# Side-chain changes in a minibinder against a C2 domain-containing protein

The target was a C2 domain-containing protein from Opisthokonta.

Target sequence: MPNGTLEVIVVEGRDLKDKDLMGQNDAFVEIYIDKKYKQRTTTISNTNNPIWNERFSFNLQKNDETIHFDVYDADLIGRDSIGNCKIKLKHVFDDGKYDEWIKLPSMFGLSSKGQIHIIMNFIPS

Starting binder sequence: GALQRLYQARLRDVRATNREDQAHYRAWKARDEARLRRQGGSRRQRRQARQFLQRGIRGFRQNVQKNFRNELQNVDRKIRALARALAQ

This is the structural model for those sequences.
Amino acid sequence: MPNGTLEVIVVEGRDLKDKDLMGQNDAFVEIYIDKKYKQRTTTISNTNNPIWNERFSFNLQKNDETIHFDVYDADLIGRDSIGNCKIKLKHVFDDGKYDEWIKLPSMFGLSSKGQIHIIMNFIPS
Amino acid sequence: GALQRLYQARLRDVRATNREDQAHYRAWKARDEARLRRQGGSRRQRRQARQFLQRGIRGFRQNVQKNFRNELQNVDRKIRALARALAQ
């Protein structure tokens, strides 16, 4: 695993599944490689198509293999999971960059809980 | 009243989340600073490593601060909206 810094941009969400018919999500994303060091976006209120455009830096360790994105709807008290996905860091190292829309899978497999747009850049040390 | 108690409960939750986020930041910073102390190489190489790690450390701190401010604003917005709805 190469040493360096991973720049992560959580660009936007699209068609994020909401839990009820009366309101849209107040969405935010938690980002981590190791759960002990989570970072998170701001919450974008009342939309199933949030635009975050938020940047995060992760200084990579030798054993870092996978980055996780957990998407939540913020309730007045607490939060509910909309979905999650993960990306193997190997996909960034070959090109130095990653730029994809990622589906948030459902248990049925044919439907999705929406998508998020993730850009990553690897800067070797 | 009930609305004031809900507001205070939500503020306590936001502050608890911020304490957790600060703990994540402190652990991240401590790990990276220990890595700098063990870094070998030339003076120039060590300076470059410090620049990379310090940018990430600062970014993490700024993210924690931004998220805390955002959550405080969201609590205020939601509580005010609820208060207006109850007054109707």
């Amino acid at each position: 695993m190469p040493n360096g810094t991973l720049e992560v941009i959580v660009v936007e969400g699209r068609d994020l599944k909401d839990k009820d018919l009366m309101g849209q999500n107040d969405a935010f994303v938690e980002i981590y490689i190791d759960k002990k060091y989570k970072q998170r976006t701001t919450t974008i209120s009342n939309t199933n198509n949030p635009i975050w455009n938020e940047r995060f830096s992760f200084n990579l360790q030798k054993n870092d293999e996978t980055i996780h994105f957990d998407v939540y709807d913020a309730d007045l008290i607490g939060r509910d999971s909309i979905g999650n996905c993960k990306i193997k860091l190997k996909h960034v190292f070959d090109d130095g960059k990653y730029d994809e829309w990622i589906k948030l899978p459902s248990m049925f497999g044919l439907s999705s809980k929406g998508q998020i747009h993730i850009i990553m850049n690897f800067i070797p040390s | 009243g009930a609305l004031q108690r809900l507001y205070q409960a939500r503020l306590r939750d936001v502050r608890a989340t911020n304490r957790e986020d600060q703990a994540h930041y402190r652990a991240w910073k401590a790990r990276d600073e220990a890595r700098l102390r063990r870094q070998g190489g030339s003076r120039r190489q060590r300076r470059q490593a410090r620049q990379f790690l310090q940018r990430g450390i600062r970014g993490f701190r700024q993210n924690v601060q931004k998220n805390f401010r955002n959550e405080l604003q969201n609590v205020d917005r939601k509580i005010r909206a609820l208060a207006r709805a109850l007054a109707q």

However plausible, the structures and binding effects described here were predicted, not measured.

## Mutant 1: A to R at position 27, G to K at position 56

In the starting binder, the initial reference, A27 on the first helix lay against target Y37, while G56 on the second grazed target S57 and N59. Together the changes were predicted to be severely damaging, and the mutant could not be placed reliably on the target. Long, positive side chains may have crowded these sites, although neither change was tested alone.

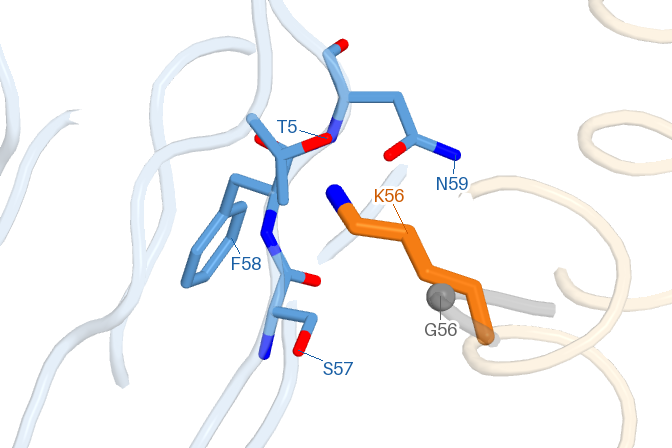
G to K at position 56, overlaid on the reference pose near target S57 and N59, with the old side chain gray, the new one orange and target residues blue. Throughout, dashed lines are the polar contacts of just the one model drawn; only those that persist from model to model count as bonds in the text.

## Mutant 2: N to V at position 67

Binder N67 rested on target R40 and hydrogen-bonded to its backbone. With valine, predicted binding was greatly improved, and this mutant became the reference. V67 kept the packing without the hydrogen bond, while binder F52 shifted from target I123 to G4 and T5. A compact nonpolar group probably suited the hydrocarbon stretch of R40 better than an amide did.

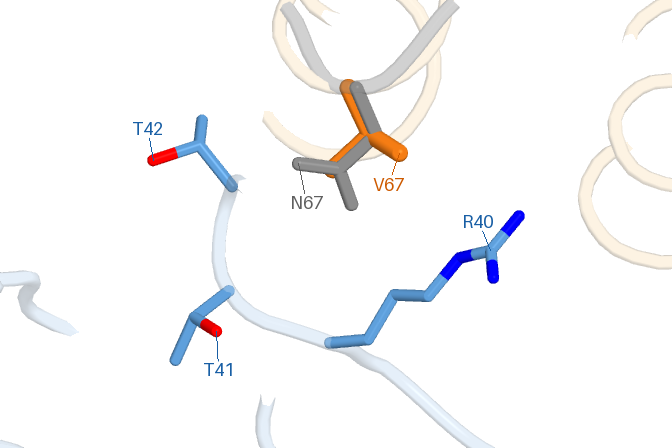
N to V at position 67, beside target R40, T41 and T42.

## Mutant 3: G to Q at position 56, F to H at position 60

Binder G56 scarcely reached target N59, and F60 lay against target Y37 and Q39. The modelled interaction got stronger, and both changes entered the reference. Q56 hydrogen-bonded to target S57 and N59, while H60 retained only Q39. Elsewhere, target R40 switched its salt bridge from binder D21 to E71. The new hydrogen bonds offered a plausible explanation, but the contributions of the two changes were not separated.

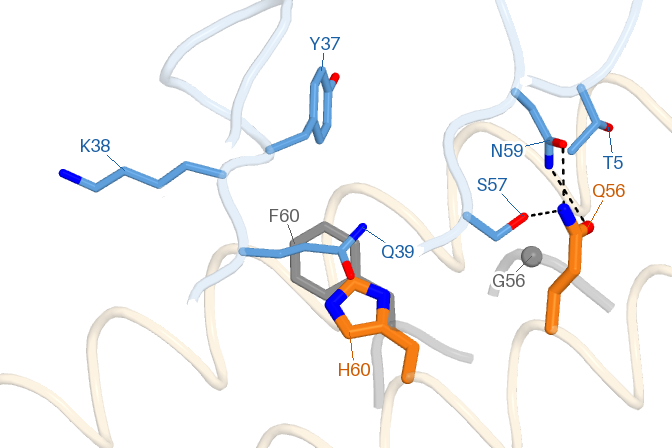
G to Q at position 56 and F to H at position 60, near target Y37, Q39, S57 and N59.

## Mutant 4: K to N at position 66

Binder K66 leaned on target T42. The change was predicted to be tolerated but was not kept. The shorter asparagine only brushed T42, suggesting that close packing here contributed little.

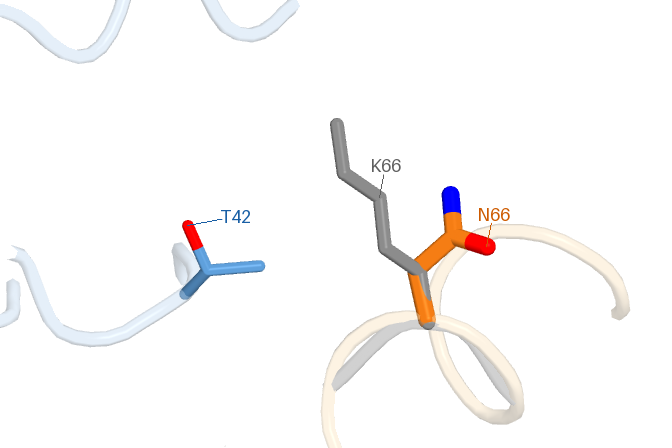
K to N at position 66, beside target T42.

## Mutant 5: N to E at position 63, E to Y at position 71

Binder N63 made marginal contact with target F56, while E71 formed a salt bridge with target R40 and a hydrogen bond with T43. Predicted binding was sharply reduced, and the pair was discarded. No dependable bound arrangement emerged. Replacing the carboxylate beside R40 with a bulky ring may have been costly, though the added charge at position 63 could also have been responsible.

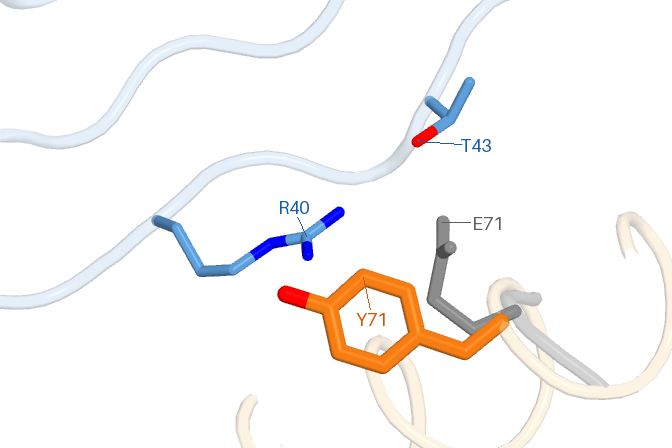
E to Y at position 71, overlaid on the reference pose near target R40 and T43.

## Mutant 6: N to H at position 70, K to A at position 78

Binder N70 touched target T42 and hydrogen-bonded to the T43 backbone. Binder K78 formed a salt bridge with target D26, bonded to the A74 backbone and lay against L76. This pair was expected to hurt badly and was dropped. H70 preserved the asparagine's contacts, but A78 made no lasting contact, and binder R35 and R77 lost hydrogen bonds to the target. Removing most of the side chain at position 78 was a plausible cause, although a cost from histidine could not be excluded.

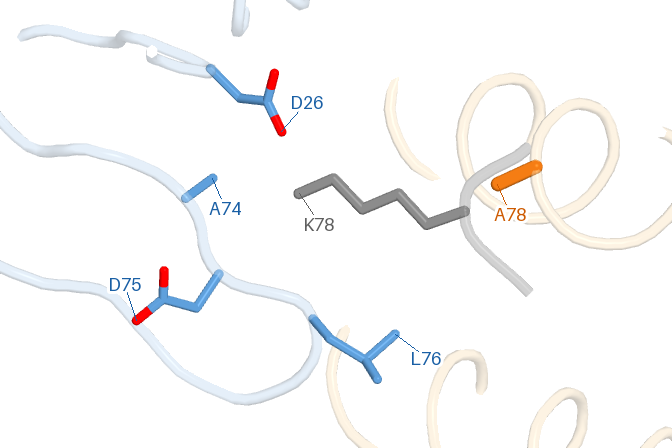
K to A at position 78, near target D26, A74 and L76.

## Mutant 7: R to N at position 31, N to F at position 74

Binder R31 lay across target Y37 and Q61, and binder N74 hydrogen-bonded to target S45. The modelled interaction got weaker, so the reference stood. F74 settled against target D26, T43, A74 and D75, but N31 merely grazed target N59. Binder W28 also lost target Y37, and binder H24 lost target K36 and K38. Loosening along the first helix may have outweighed the new aromatic packing.

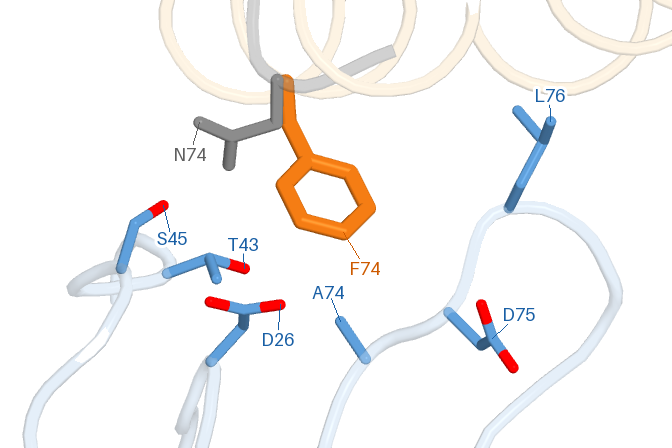
N to F at position 74, among target D26, T43, S45, A74 and D75.

## Mutant 8: L to K at position 53

Binder L53 had only a glancing contact with target N59. Lysine was predicted to be highly damaging and was not retained. K53 skimmed target Y37 and N59, while binder W28 and R31 lost their packing against Y37, and binder H24 lost target K38. The leucine may have helped hold the helices in position, a supporting role poorly suited to a charged side chain.

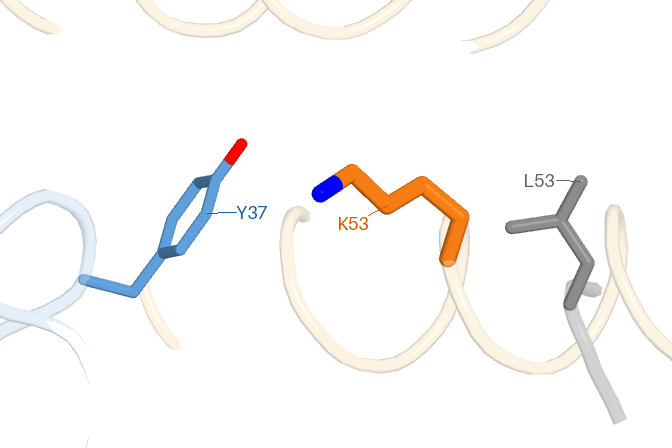
L to K at position 53 near target Y37, with the reference binder overlaid on the mutant's pose.

## Mutant 9: E to D at position 71

Binder E71 lay along target R40, formed a salt bridge with it and hydrogen-bonded to target T43. Shortening the side chain was predicted to be advantageous, and this mutant became the reference. D71 kept only the salt bridge, and binder D21 regained its own with R40. The shorter acid probably let the arginine engage both helices at once.

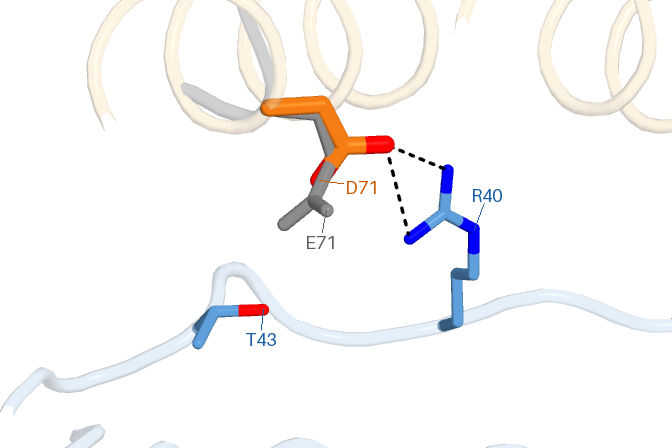
E to D at position 71, beside target R40 and T43.

## Mutant 10: L to F at position 82

Binder L82 just reached target L76. Predicted binding was unchanged, and leucine stayed. F82 found no stable partner on the target, which suggested that this position lay beyond the useful binding surface.

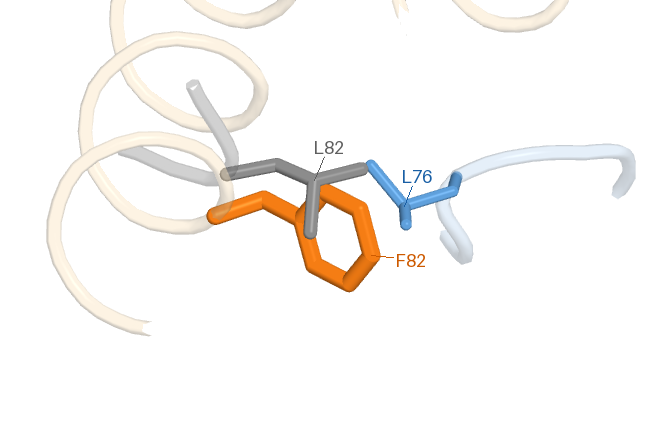
L to F at position 82, near target L76.

## Mutant 11: H to Q at position 60, N to S at position 70

Binder H60 touched target Q39, while N70 contacted target T42 and the T43 backbone. The pair was expected neither to help nor to hurt and was not carried forward. Q60 and S70 reproduced those contacts, including the hydrogen bond to T43. Both sites apparently accepted more than one polar side chain.

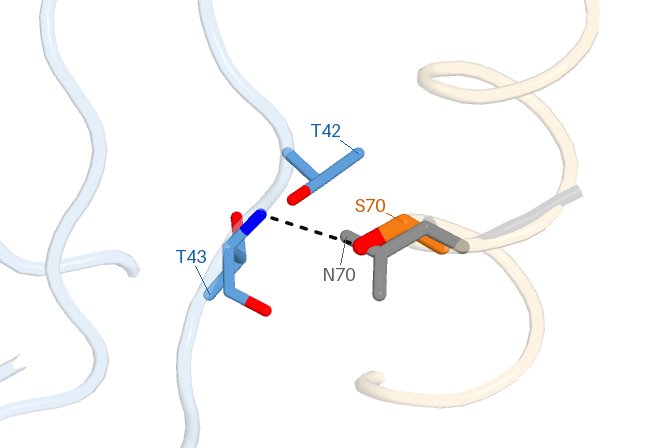
N to S at position 70, beside target T42 and T43.

## Mutant 12: A to G at position 27

The methyl group of binder A27 sat against target Y37. Its removal left the modelled interaction about as strong, and the reference kept alanine. G27 hardly met Y37, so the methyl contact seemed dispensable.

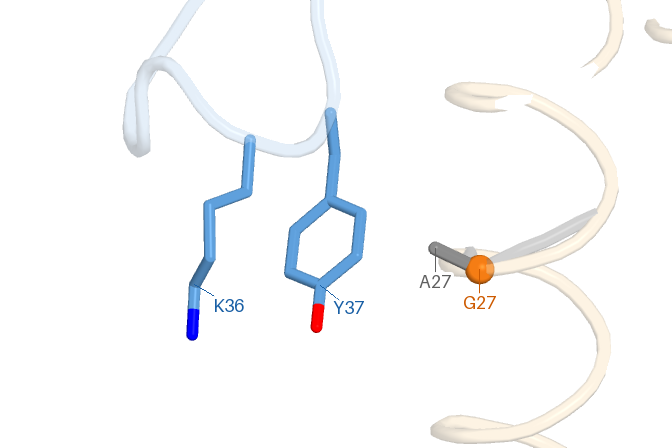
A to G at position 27, near target K36 and Y37.

## Mutant 13: K to R at position 66

Binder K66 still rested on target T42. Arginine was predicted to be tolerated, without displacing the reference. R66 made the same contact, and binder N63 gained a hydrogen bond to the backbone of target R40. With lysine, asparagine and arginine faring alike, this position appeared permissive.

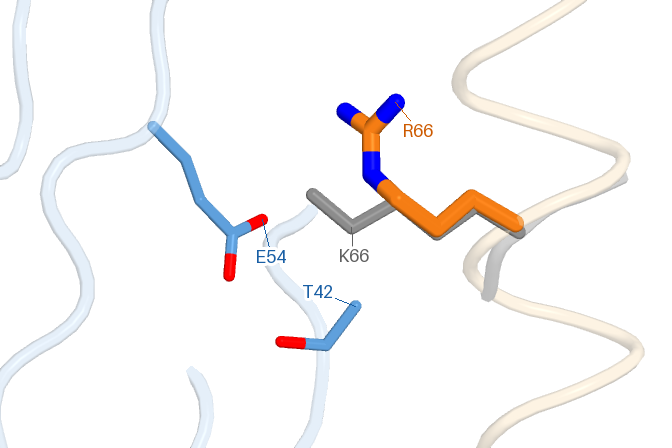
K to R at position 66, near target T42 and E54.

## Mutant 14: R to F at position 10, K to N at position 78

Binder R10 lay against target L76 and hydrogen-bonded to its backbone, while K78 engaged target D26, A74 and L76. Predicted binding was essentially unchanged, and neither change was kept. F10 covered target L76 and I77, N78 retained only the L76 packing, and binder D13 gained contacts with target I77 and G78. These loop contacts may have offset the lost polar bonds, or the salt bridge to D26 may have mattered little.

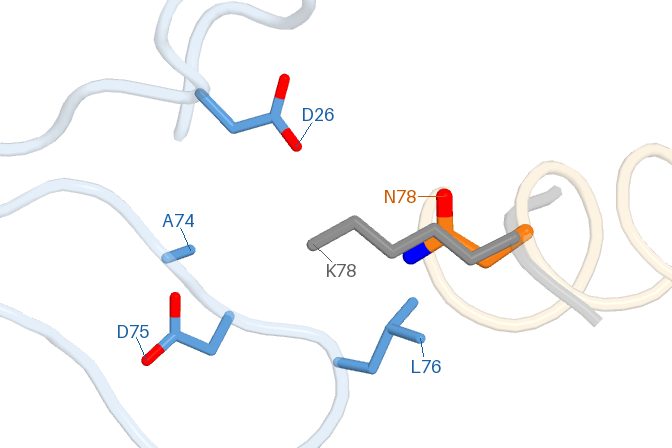
K to N at position 78, near target D26, A74 and L76.

## Mutant 15: H to Y at position 24

Binder H24 nestled against target K36, Y37 and K38. The modelled interaction got neither stronger nor weaker, so histidine remained. Y24 covered the same residues, suggesting that either flat ring could serve against this loop.

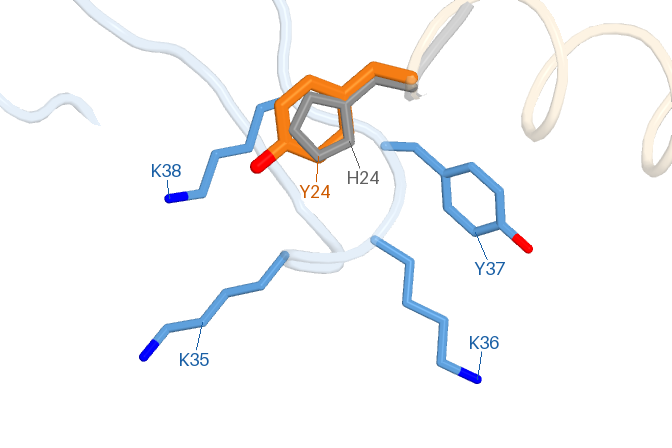
H to Y at position 24, beside target K36, Y37 and K38.

## Mutant 16: I to Y at position 79

Binder I79 abutted target L76. Tyrosine left predicted binding unchanged and was not adopted. Y79 had no persistent target contact, and binder K78 also lost its packing against L76. This edge of the hydrophobic patch seemed to contribute little while the other contacts held.

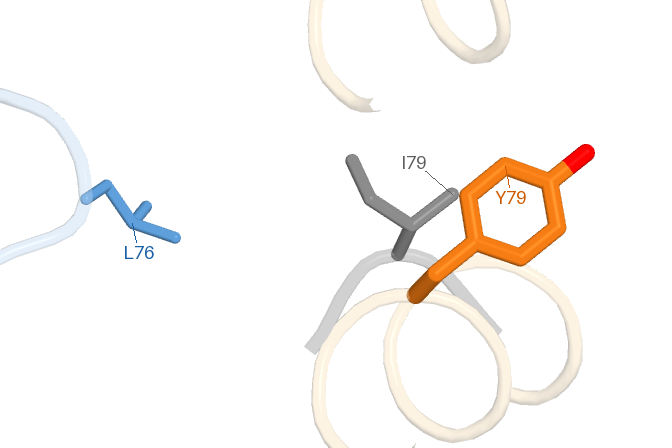
I to Y at position 79, near target L76.

## Mutant 17: R to Q at position 35

Binder R35 hydrogen-bonded to the backbone of target L60 and to Q61, against which it also lay. The change was predicted to be tolerated, and the reference stood. Q35 retained just the hydrogen bond to Q61, so arginine's charge and reach appeared unnecessary.

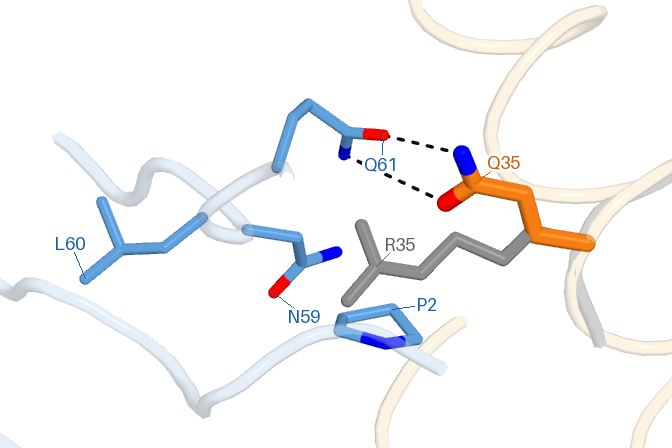
R to Q at position 35, near target N59, L60 and Q61.

## Mutant 18: N to H at position 74

Binder N74 hydrogen-bonded to target S45. Histidine was expected to make little difference and was not kept. Its ring met target D26, T43 and A74, hydrogen-bonding to D26 and the A74 backbone, while binder K78 lost its bond to that backbone. The new contacts probably just compensated for those they displaced.

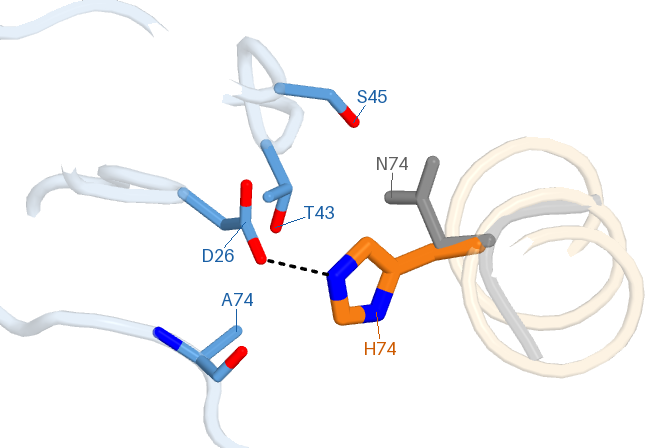
N to H at position 74, among target D26, T43, S45 and A74.

## Mutant 19: R to D at position 10, K to R at position 78

Binder R10 contacted target L76, and K78 reached target D26, A74 and L76. Predicted binding was unchanged, as was the reference. D10 lay against target L76 and I77 and bonded to the I77 backbone, while R78 rested on target D75 and L76 without bridging to D26. Binder A9 and D13 also gained contacts with this loop, which seemed able to accept several roughly equivalent arrangements.

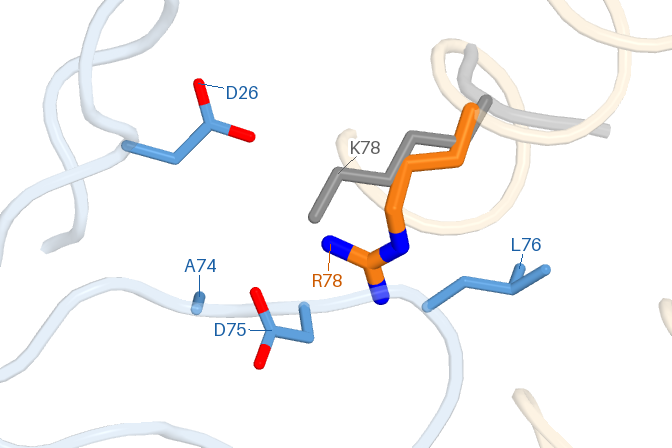
K to R at position 78, near target D26, A74, D75 and L76.

## The resulting binder and the target's preferences

The best design was mutant 9, whose predicted binding was greatly improved over the start and whose interface was modelled with confidence. It carried G to Q at position 56, F to H at position 60, N to V at position 67 and E to D at position 71.

Final binder sequence: GALQRLYQARLRDVRATNREDQAHYRAWKARDEARLRRQGGSRRQRRQARQFLQRQIRGHRQNVQKVFRNDLQNVDRKIRALARALAQ

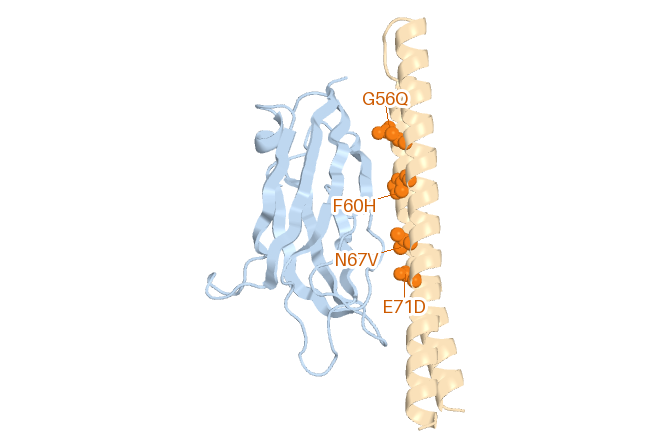
The final complex, with the target pale blue, the binder pale orange and side chains that differ from the start as orange spheres.

The predictions favored a binder that surrounded target R40, with a compact nonpolar side chain at position 67 and a short acid at 71 working alongside binder D21. They also favored glutamine at 56, within hydrogen-bonding reach of target S57 and N59, combined with histidine or glutamine at 60. Around target Y37, the preferred arrangement had a ring at binder position 24, together with W28 and R31, and leucine at 53 as a likely support. Binder positions 35, 66, 79 and 82 accepted the alternatives tried, and extra contacts from position 74 brought no predicted gain.

The clearest change to avoid was lysine at 53. Other warnings came only from pairs: long positive residues at 27 and 56, glutamate at 63 with tyrosine at 71, histidine at 70 with alanine at 78, and asparagine at 31 with phenylalanine at 74. Overall, the predictions favored preserving the packing around target Y37 and the acids beside target R40, while allowing more freedom in how the binder met the target's L76 loop.